# Substitutions in a nanobody against a Hyphomicrobiales RNA-binding protein

The target was an RNA-binding protein from Hyphomicrobiales, or possibly one domain of it. The binding site comprised several strands and their neighbouring loops.

Target sequence: MGNERQRIDKWLWHARIVRTRSDAARLVEAGHTRVNGQRVTAPGHALRLGDVVTVALDRSVRVIEVAGFCERRGSPRDAVVTYRSLEPGA

Starting nanobody (VHH) sequence: EVQLVESGGGVVQPGGSLRLSCAASGFTLRFYDMAWYRQAAGIERELIASIEADGTIFYVDSVKGRFTISRDNSENTMYLQMNSLRAEDTGLYYCARIHFVTGEPDYWGQGTLVTVSS

Modelled complex:
Amino acid sequence: MGNERQRIDKWLWHARIVRTRSDAARLVEAGHTRVNGQRVTAPGHALRLGDVVTVALDRSVRVIEVAGFCERRGSPRDAVVTYRSLEPGA
Amino acid sequence: EVQLVESGGGVVQPGGSLRLSCAASGFTLRFYDMAWYRQAAGIERELIASIEADGTIFYVDSVKGRFTISRDNSENTMYLQMNSLRAEDTGLYYCARIHFVTGEPDYWGQGTLVTVSS
């Protein structure tokens, strides 16, 4: 059984980084995301475990590591285990 | 909290060299675009060099060939090596974190003073 890959737009929505699937796709298409330092504009870009996603939101930029994938958008508790924040928060 | 702390400024003779450091905390520097600005008396801050998260480097013409921007990701620190310094390089040097969508600084350091005088 191999690890699943997941589209960046779906993953952002499942991880609860972005509130709706359409907003996630729009955010990616607008150039507001990077994967491992490289800007990504394709909403269907496949993420792998350990990828580092940079996302520019309205008031913040987040740098998060892909730690897991869910088959559906679950509870906030399900979402929090799909990523790991890489910034120390100070 | 995001902090940027510049150091390495000082007084130097024309033709001399200085190395500026920008120690970053509160974020992982290698994932952000970073830049050096300078401000001379009577002038607004001006961009002089930048380094993007993917390693792409830019210099303005007035410093190209004399200044080198770099970073040490293990130390979470950006540098500016300044060689062949001129009197017109005198000013307050700031490091800045750049928002990768707007291209505008979102955080600044306090600045470190460079004085080039004979």

All structures and binding outcomes were computed predictions rather than measurements. Numbering is sequential along each chain and follows no antibody scheme.

In the starting binder's CDR1, T28 hydrogen-bonded to the target backbone, F31 and Y32 lay against a valine-rich patch, and D33 paired with target R34. In CDR3, H99 met target V61, F100 spread across the surface around target T54, and V101 rested on target H32. Each variant was ranked against the running best.

## Trial 1: V101Q

V101Q was predicted to hurt binding severely, and the starting design remained the running best. Valine had rested against target H32, whereas the glutamine variant could not be placed reliably. A longer, polar side chain probably suited this compact contact poorly.

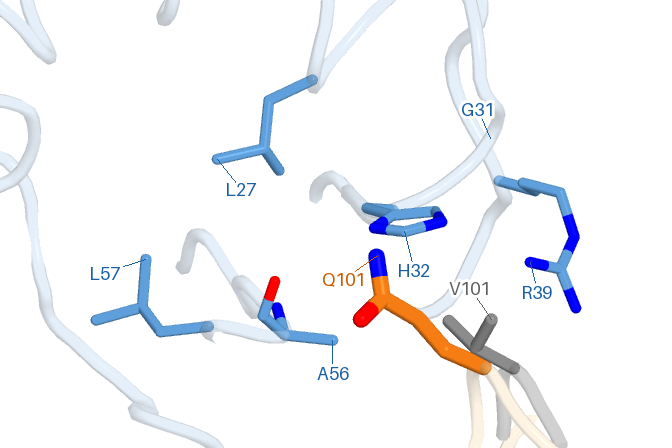
V101Q overlaid on the earlier pose near target H32, with the old side chain in gray, the new in orange and target residues in blue. Throughout, dashed lines are the polar contacts of just the one model drawn; only those that persist from model to model count as bonds in the text.

## Trial 2: F31Y

With F31Y in place, the binder was predicted to outbind the running best, and the substitution was kept. Both rings lay against target V52, V63 and L86. Tyrosine preserved the aromatic surface and added a hydroxyl, but the unchanged contacts did not explain the gain.

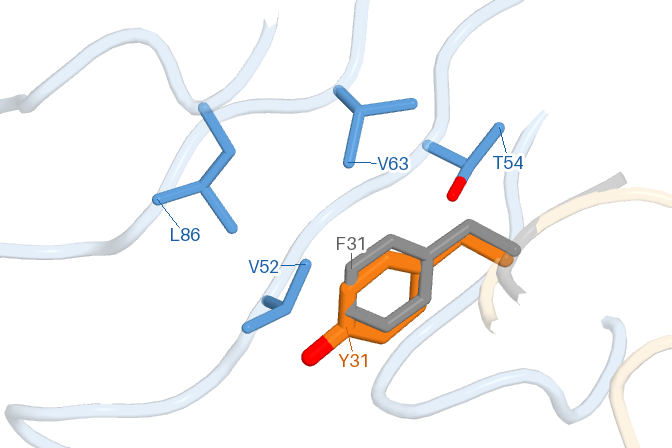
F31Y beside target V52, V63 and L86.

## Trial 3: Y31W

Predicted affinity improved with Y31W, which was carried forward. Tryptophan retained target V52 and V63, gave up L86 and reached the loop residues N36 and G37. Its larger ring system may have bridged the hydrophobic strands and the adjoining loop more effectively.

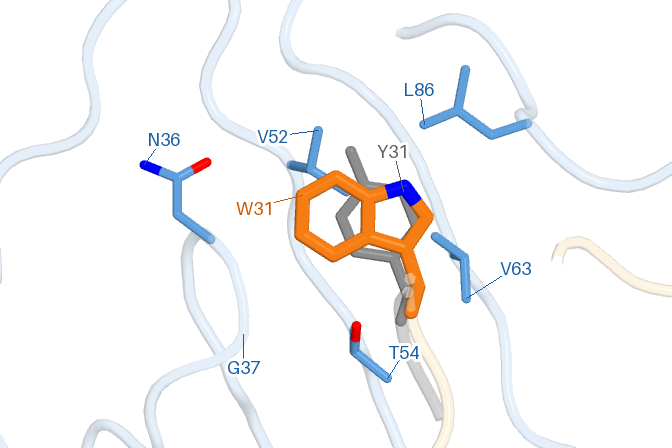
Y31W among target N36, G37, V52, V63 and L86.

## Trial 4: W31H

W31H seemed to weaken modelled binding greatly, so W31 stayed. Tryptophan had spanned target N36, G37, V52 and V63, but histidine yielded no dependable binding arrangement. Although aromatic, its ring was probably too small and polar to cover the valines.

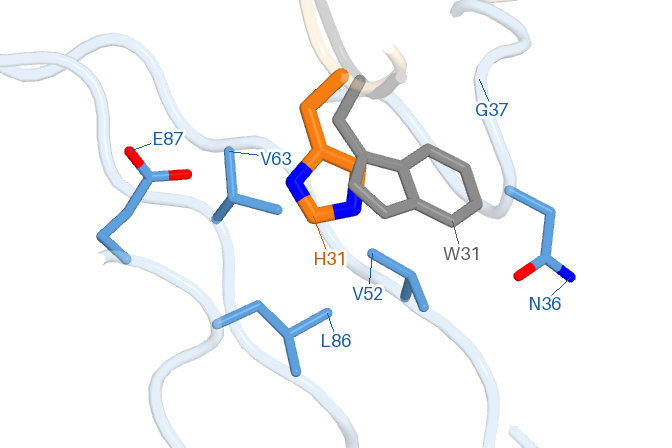
W31H superimposed on the earlier pose near target N36, G37, V52 and V63.

## Trial 5: W31M

Carrying W31M, the binder was expected to fall far short of the running best, and the variant was dropped. Tryptophan's fit over the target valines and loop gave way to an uncertain placement. Since methionine is nonpolar but flexible, this suggested that the position needed a broad, rigid ring as well as hydrophobicity.

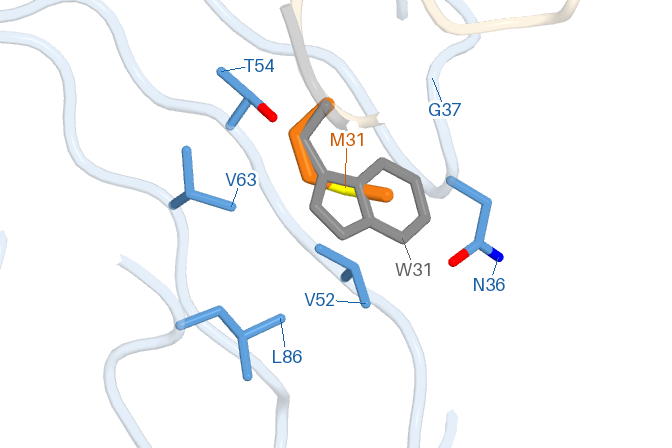
W31M beside target N36, G37, V52 and V63.

## Trial 6: T28I

Computed affinity rose with T28I, which joined W31 in the running best. Threonine had hydrogen-bonded to the backbone of target L86, while isoleucine lay against L86 and E87. The added nonpolar contact apparently outweighed the lost bond, perhaps because water competes readily for hydrogen bonds at an interface's edge.

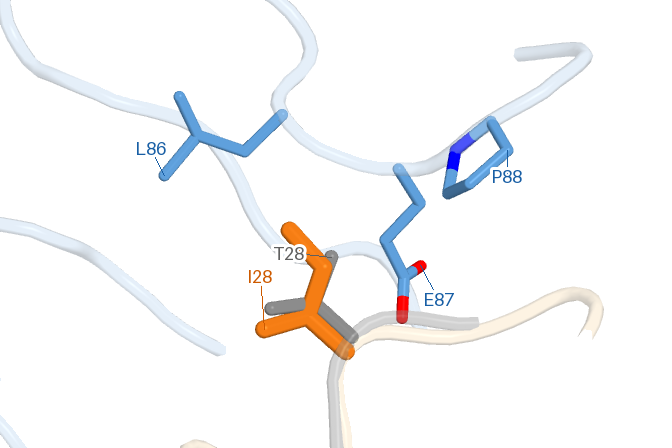
T28I alongside target L86, E87 and P88.

## Trial 7: A53L

A53L, in CDR2, was predicted to damage binding heavily and was not kept. Alanine had only grazed target R34 and G37. Leucine settled against G37, but binder W31 lost its own contact with that glycine, suggesting that the branched side chain interfered with a more useful interaction.

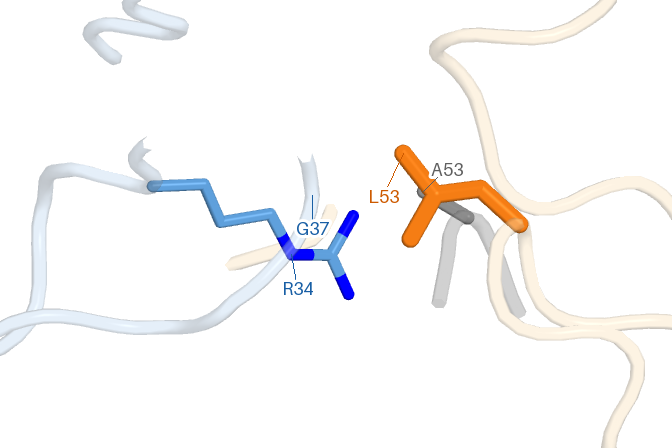
A53L near target R34 and G37.

## Trial 8: A53Y

With A53Y, the modelled binder underperformed the running best, and A53 remained. Where alanine had made only glancing contact, tyrosine met target G37 and hydrogen-bonded to Q38. That bond may have partly offset the cost of added bulk, which would explain a milder penalty than leucine's.

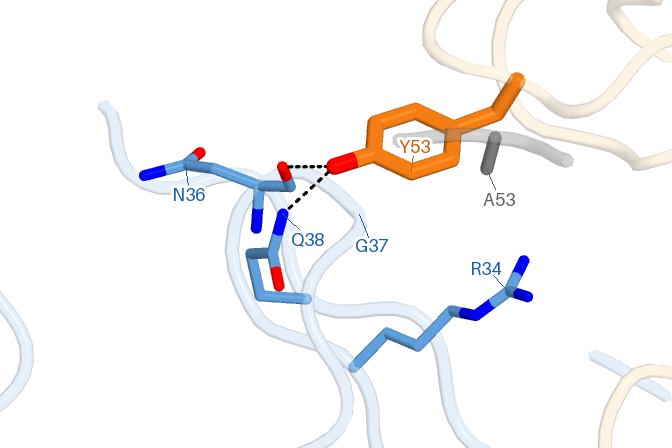
A53Y near target R34, G37 and Q38.

## Trial 9: Y32D

Predicted affinity was severely compromised by Y32D, which was discarded. The CDR1 tyrosine had lain against target V61, V63 and E87 and hydrogen-bonded to E87, whereas the aspartate variant had no reliable orientation. Removing the ring and bringing a negative charge near the glutamate probably both contributed.

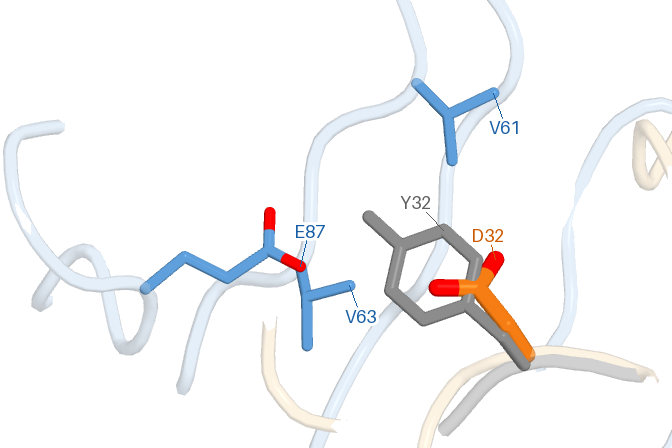
Y32D overlaid on the earlier pose beside target V61, V63 and E87.

## Trial 10: F100W

F100W appeared to impair computed binding greatly, so F100 was retained. Phenylalanine had contacted target H32, T33, R34, R39, T54 and A56. Tryptophan kept most of these and the backbone hydrogen bond to R39, but exchanged packing against R39 for G31. This modest shift did not readily explain so large a penalty, although the bigger ring may have fitted poorly.

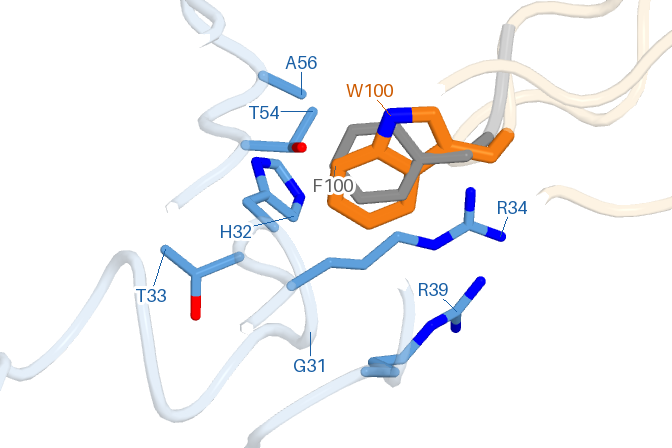
F100W among target G31, H32, R34, R39 and T54.

## Trial 11: D33I

The D33I variant was predicted to bind less well than the running best and was set aside. Isoleucine lay against target R34 but could not reproduce aspartate's salt bridge. Binder E52 paired with R34 instead, perhaps cushioning the loss, while binder F100 stopped packing against target R39.

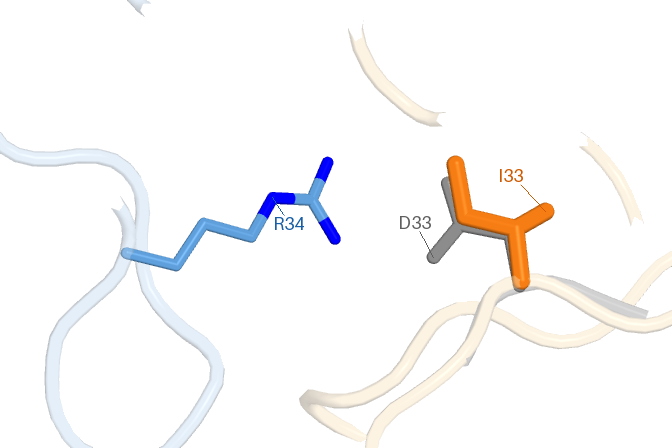
D33I beside target R34.

## Trial 12: F100D

Expected affinity fell sharply with F100D, leaving the running best unchanged. Phenylalanine's broad contact around target H32, T54 and A56 was replaced by no trustworthy arrangement. A short carboxylate is costly to bury and probably could not fill the ring's space.

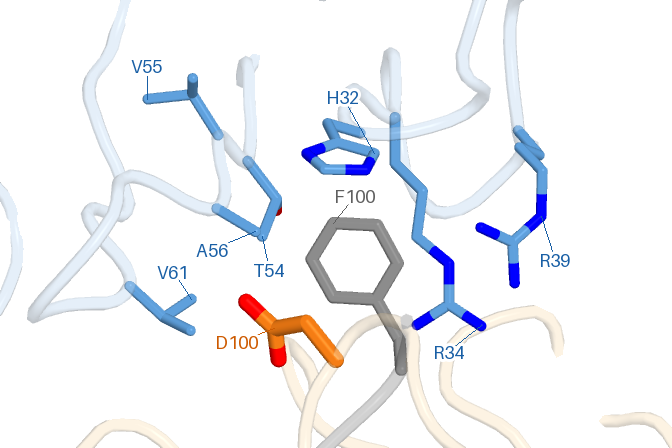
F100D superimposed on the earlier pose near target H32, R34, R39, T54 and A56.

## Trial 13: F58K

F58K was predicted to help binding and was carried forward with I28 and W31. Neither phenylalanine nor lysine at this CDR2 position touched the target consistently, so the contacts offered no explanation. An indirect effect on charge or loop conformation was possible.

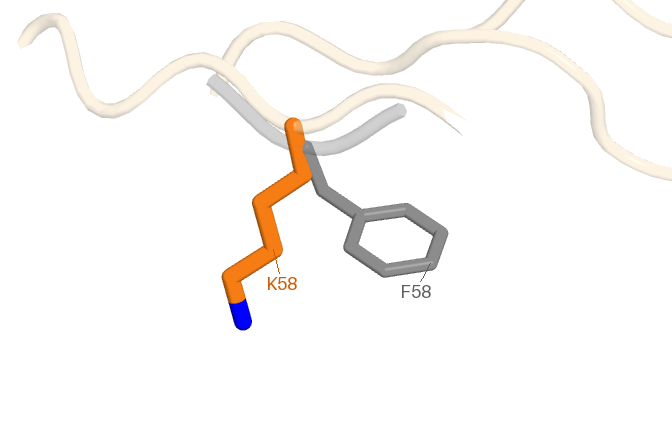
F58K, with no target residue close enough to be drawn.

## Trial 14: D33R

With D33R in place, predicted binding lagged far behind the running best, and D33 stayed. Aspartate had formed a salt bridge with target R34, but the arginine variant could not be positioned with confidence. Repulsion between like charges plausibly made this more damaging than the neutral isoleucine.

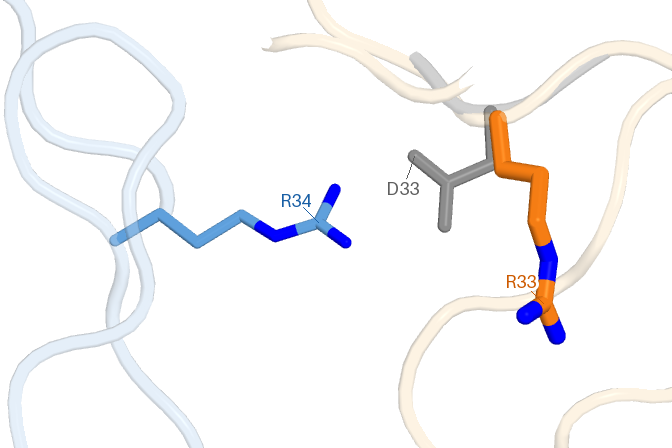
D33R overlaid on the earlier pose beside target R34.

## Trial 15: G26N

Computed affinity was essentially unaltered by G26N, which was not adopted. Glycine and asparagine at this CDR1 position both merely brushed target P88, consistent with a peripheral role. Binder H99 lost its contact with target V61 at no evident net cost.

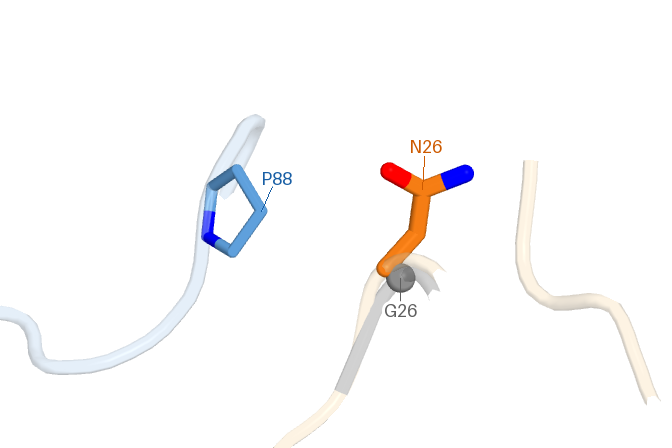
G26N near target P88.

## Trial 16: V101H

V101H seemed to hurt modelled binding badly, and valine was retained. Histidine still lay against target H32 and added a hydrogen bond to it, while binder H99 lost target V61. The same loss had been tolerated with G26N, so a likelier cause, as with glutamine, was a larger, more polar side chain at position 101.

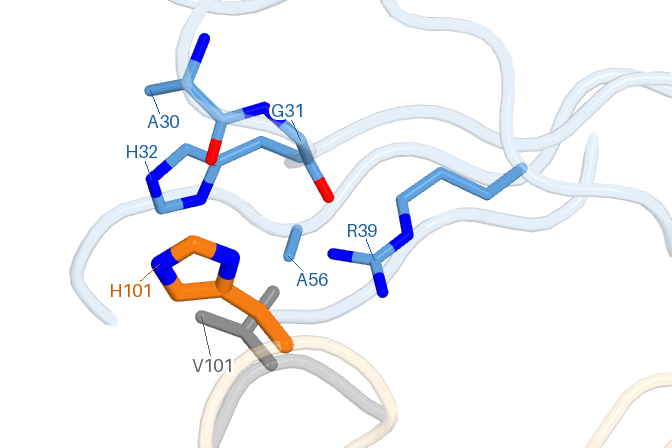
V101H near target G31, H32 and R39.

## Trial 17: F27M

Bearing F27M, the binder was predicted to roughly match the running best, which was left unchanged. Both CDR1 side chains only skimmed target E87, so probably neither contributed much. The contact between binder H99 and target V61 again disappeared without a clear penalty.

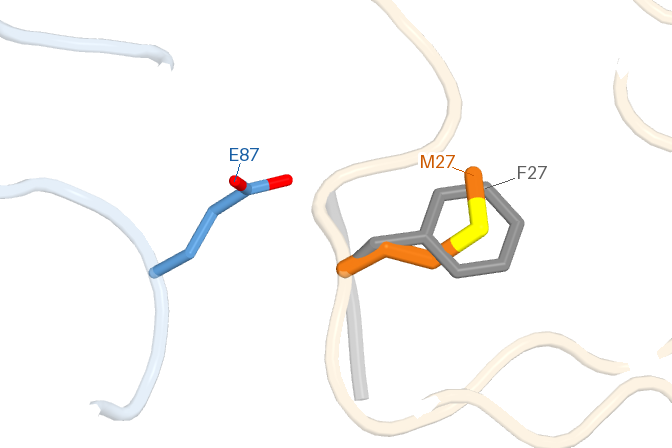
F27M near target E87.

## Trial 18: F100S

Predicted affinity dropped steeply with F100S, which was rejected. Phenylalanine had covered the surface around target H32, R39 and T54, whereas serine gave no well-defined complex. Because serine is uncharged, losing the ring appeared sufficient to disrupt the interface.

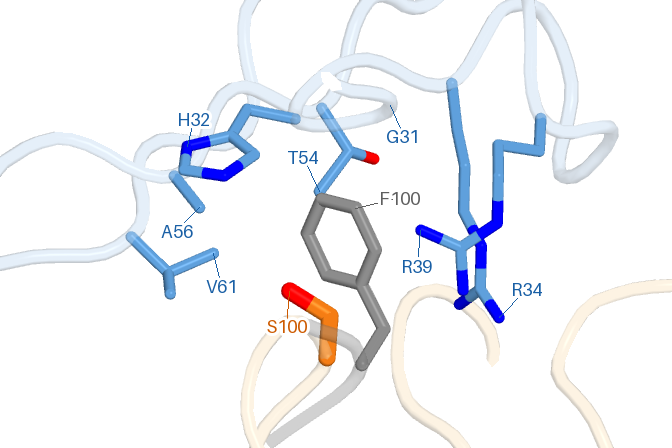
F100S superimposed on the earlier pose near target H32, R34, R39, T54 and A56.

## The T28I/F31W/F58K design

The best design overall carried T28I/F31W/F58K and ranked far above the start in predicted binding. Its confidently modelled interface also included a backbone hydrogen bond between binder I28 and target E87.

Final sequence: EVQLVESGGGVVQPGGSLRLSCAASGFILRWYDMAWYRQAAGIERELIASIEADGTIKYVDSVKGRFTISRDNSENTMYLQMNSLRAEDTGLYYCARIHFVTGEPDYWGQGTLVTVSS

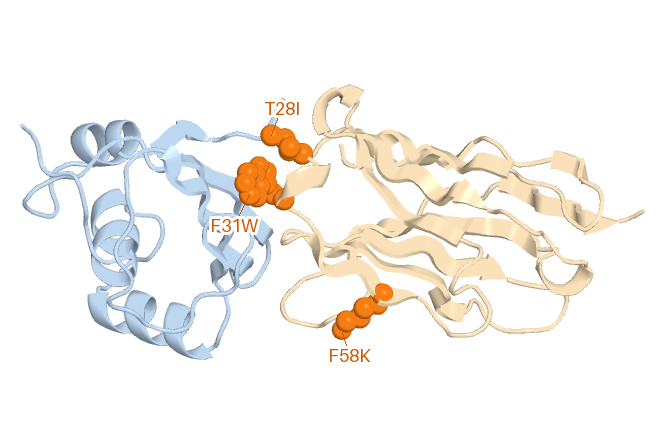
The whole final complex, with the target in pale blue, the binder in pale orange and the T28I/F31W/F58K side chains as orange spheres.

The predictions favored an interface carried by CDR1 and CDR3. In CDR1, they preferred isoleucine at 28 against target L86 and E87, and a broad aromatic at 31, best of all tryptophan, over target V52 and V63. Tyrosine at 32 combined packing with a hydrogen bond, and aspartate at 33 complemented target R34. In CDR3, they favored phenylalanine at 100 and compact, nonpolar valine at 101. In CDR2, alanine was preferred at 53 and lysine over phenylalanine at 58, while the peripheral CDR1 positions 26 and 27 tolerated the substitutions tried.

By the same predictions, a binder should avoid small polar or flexible replacements for the rings at 31, 32 and 100, added bulk at 53, 100 or 101, and loss or reversal of the charge at 33. A new hydrogen bond at 53 or 101 did not make a larger side chain worthwhile.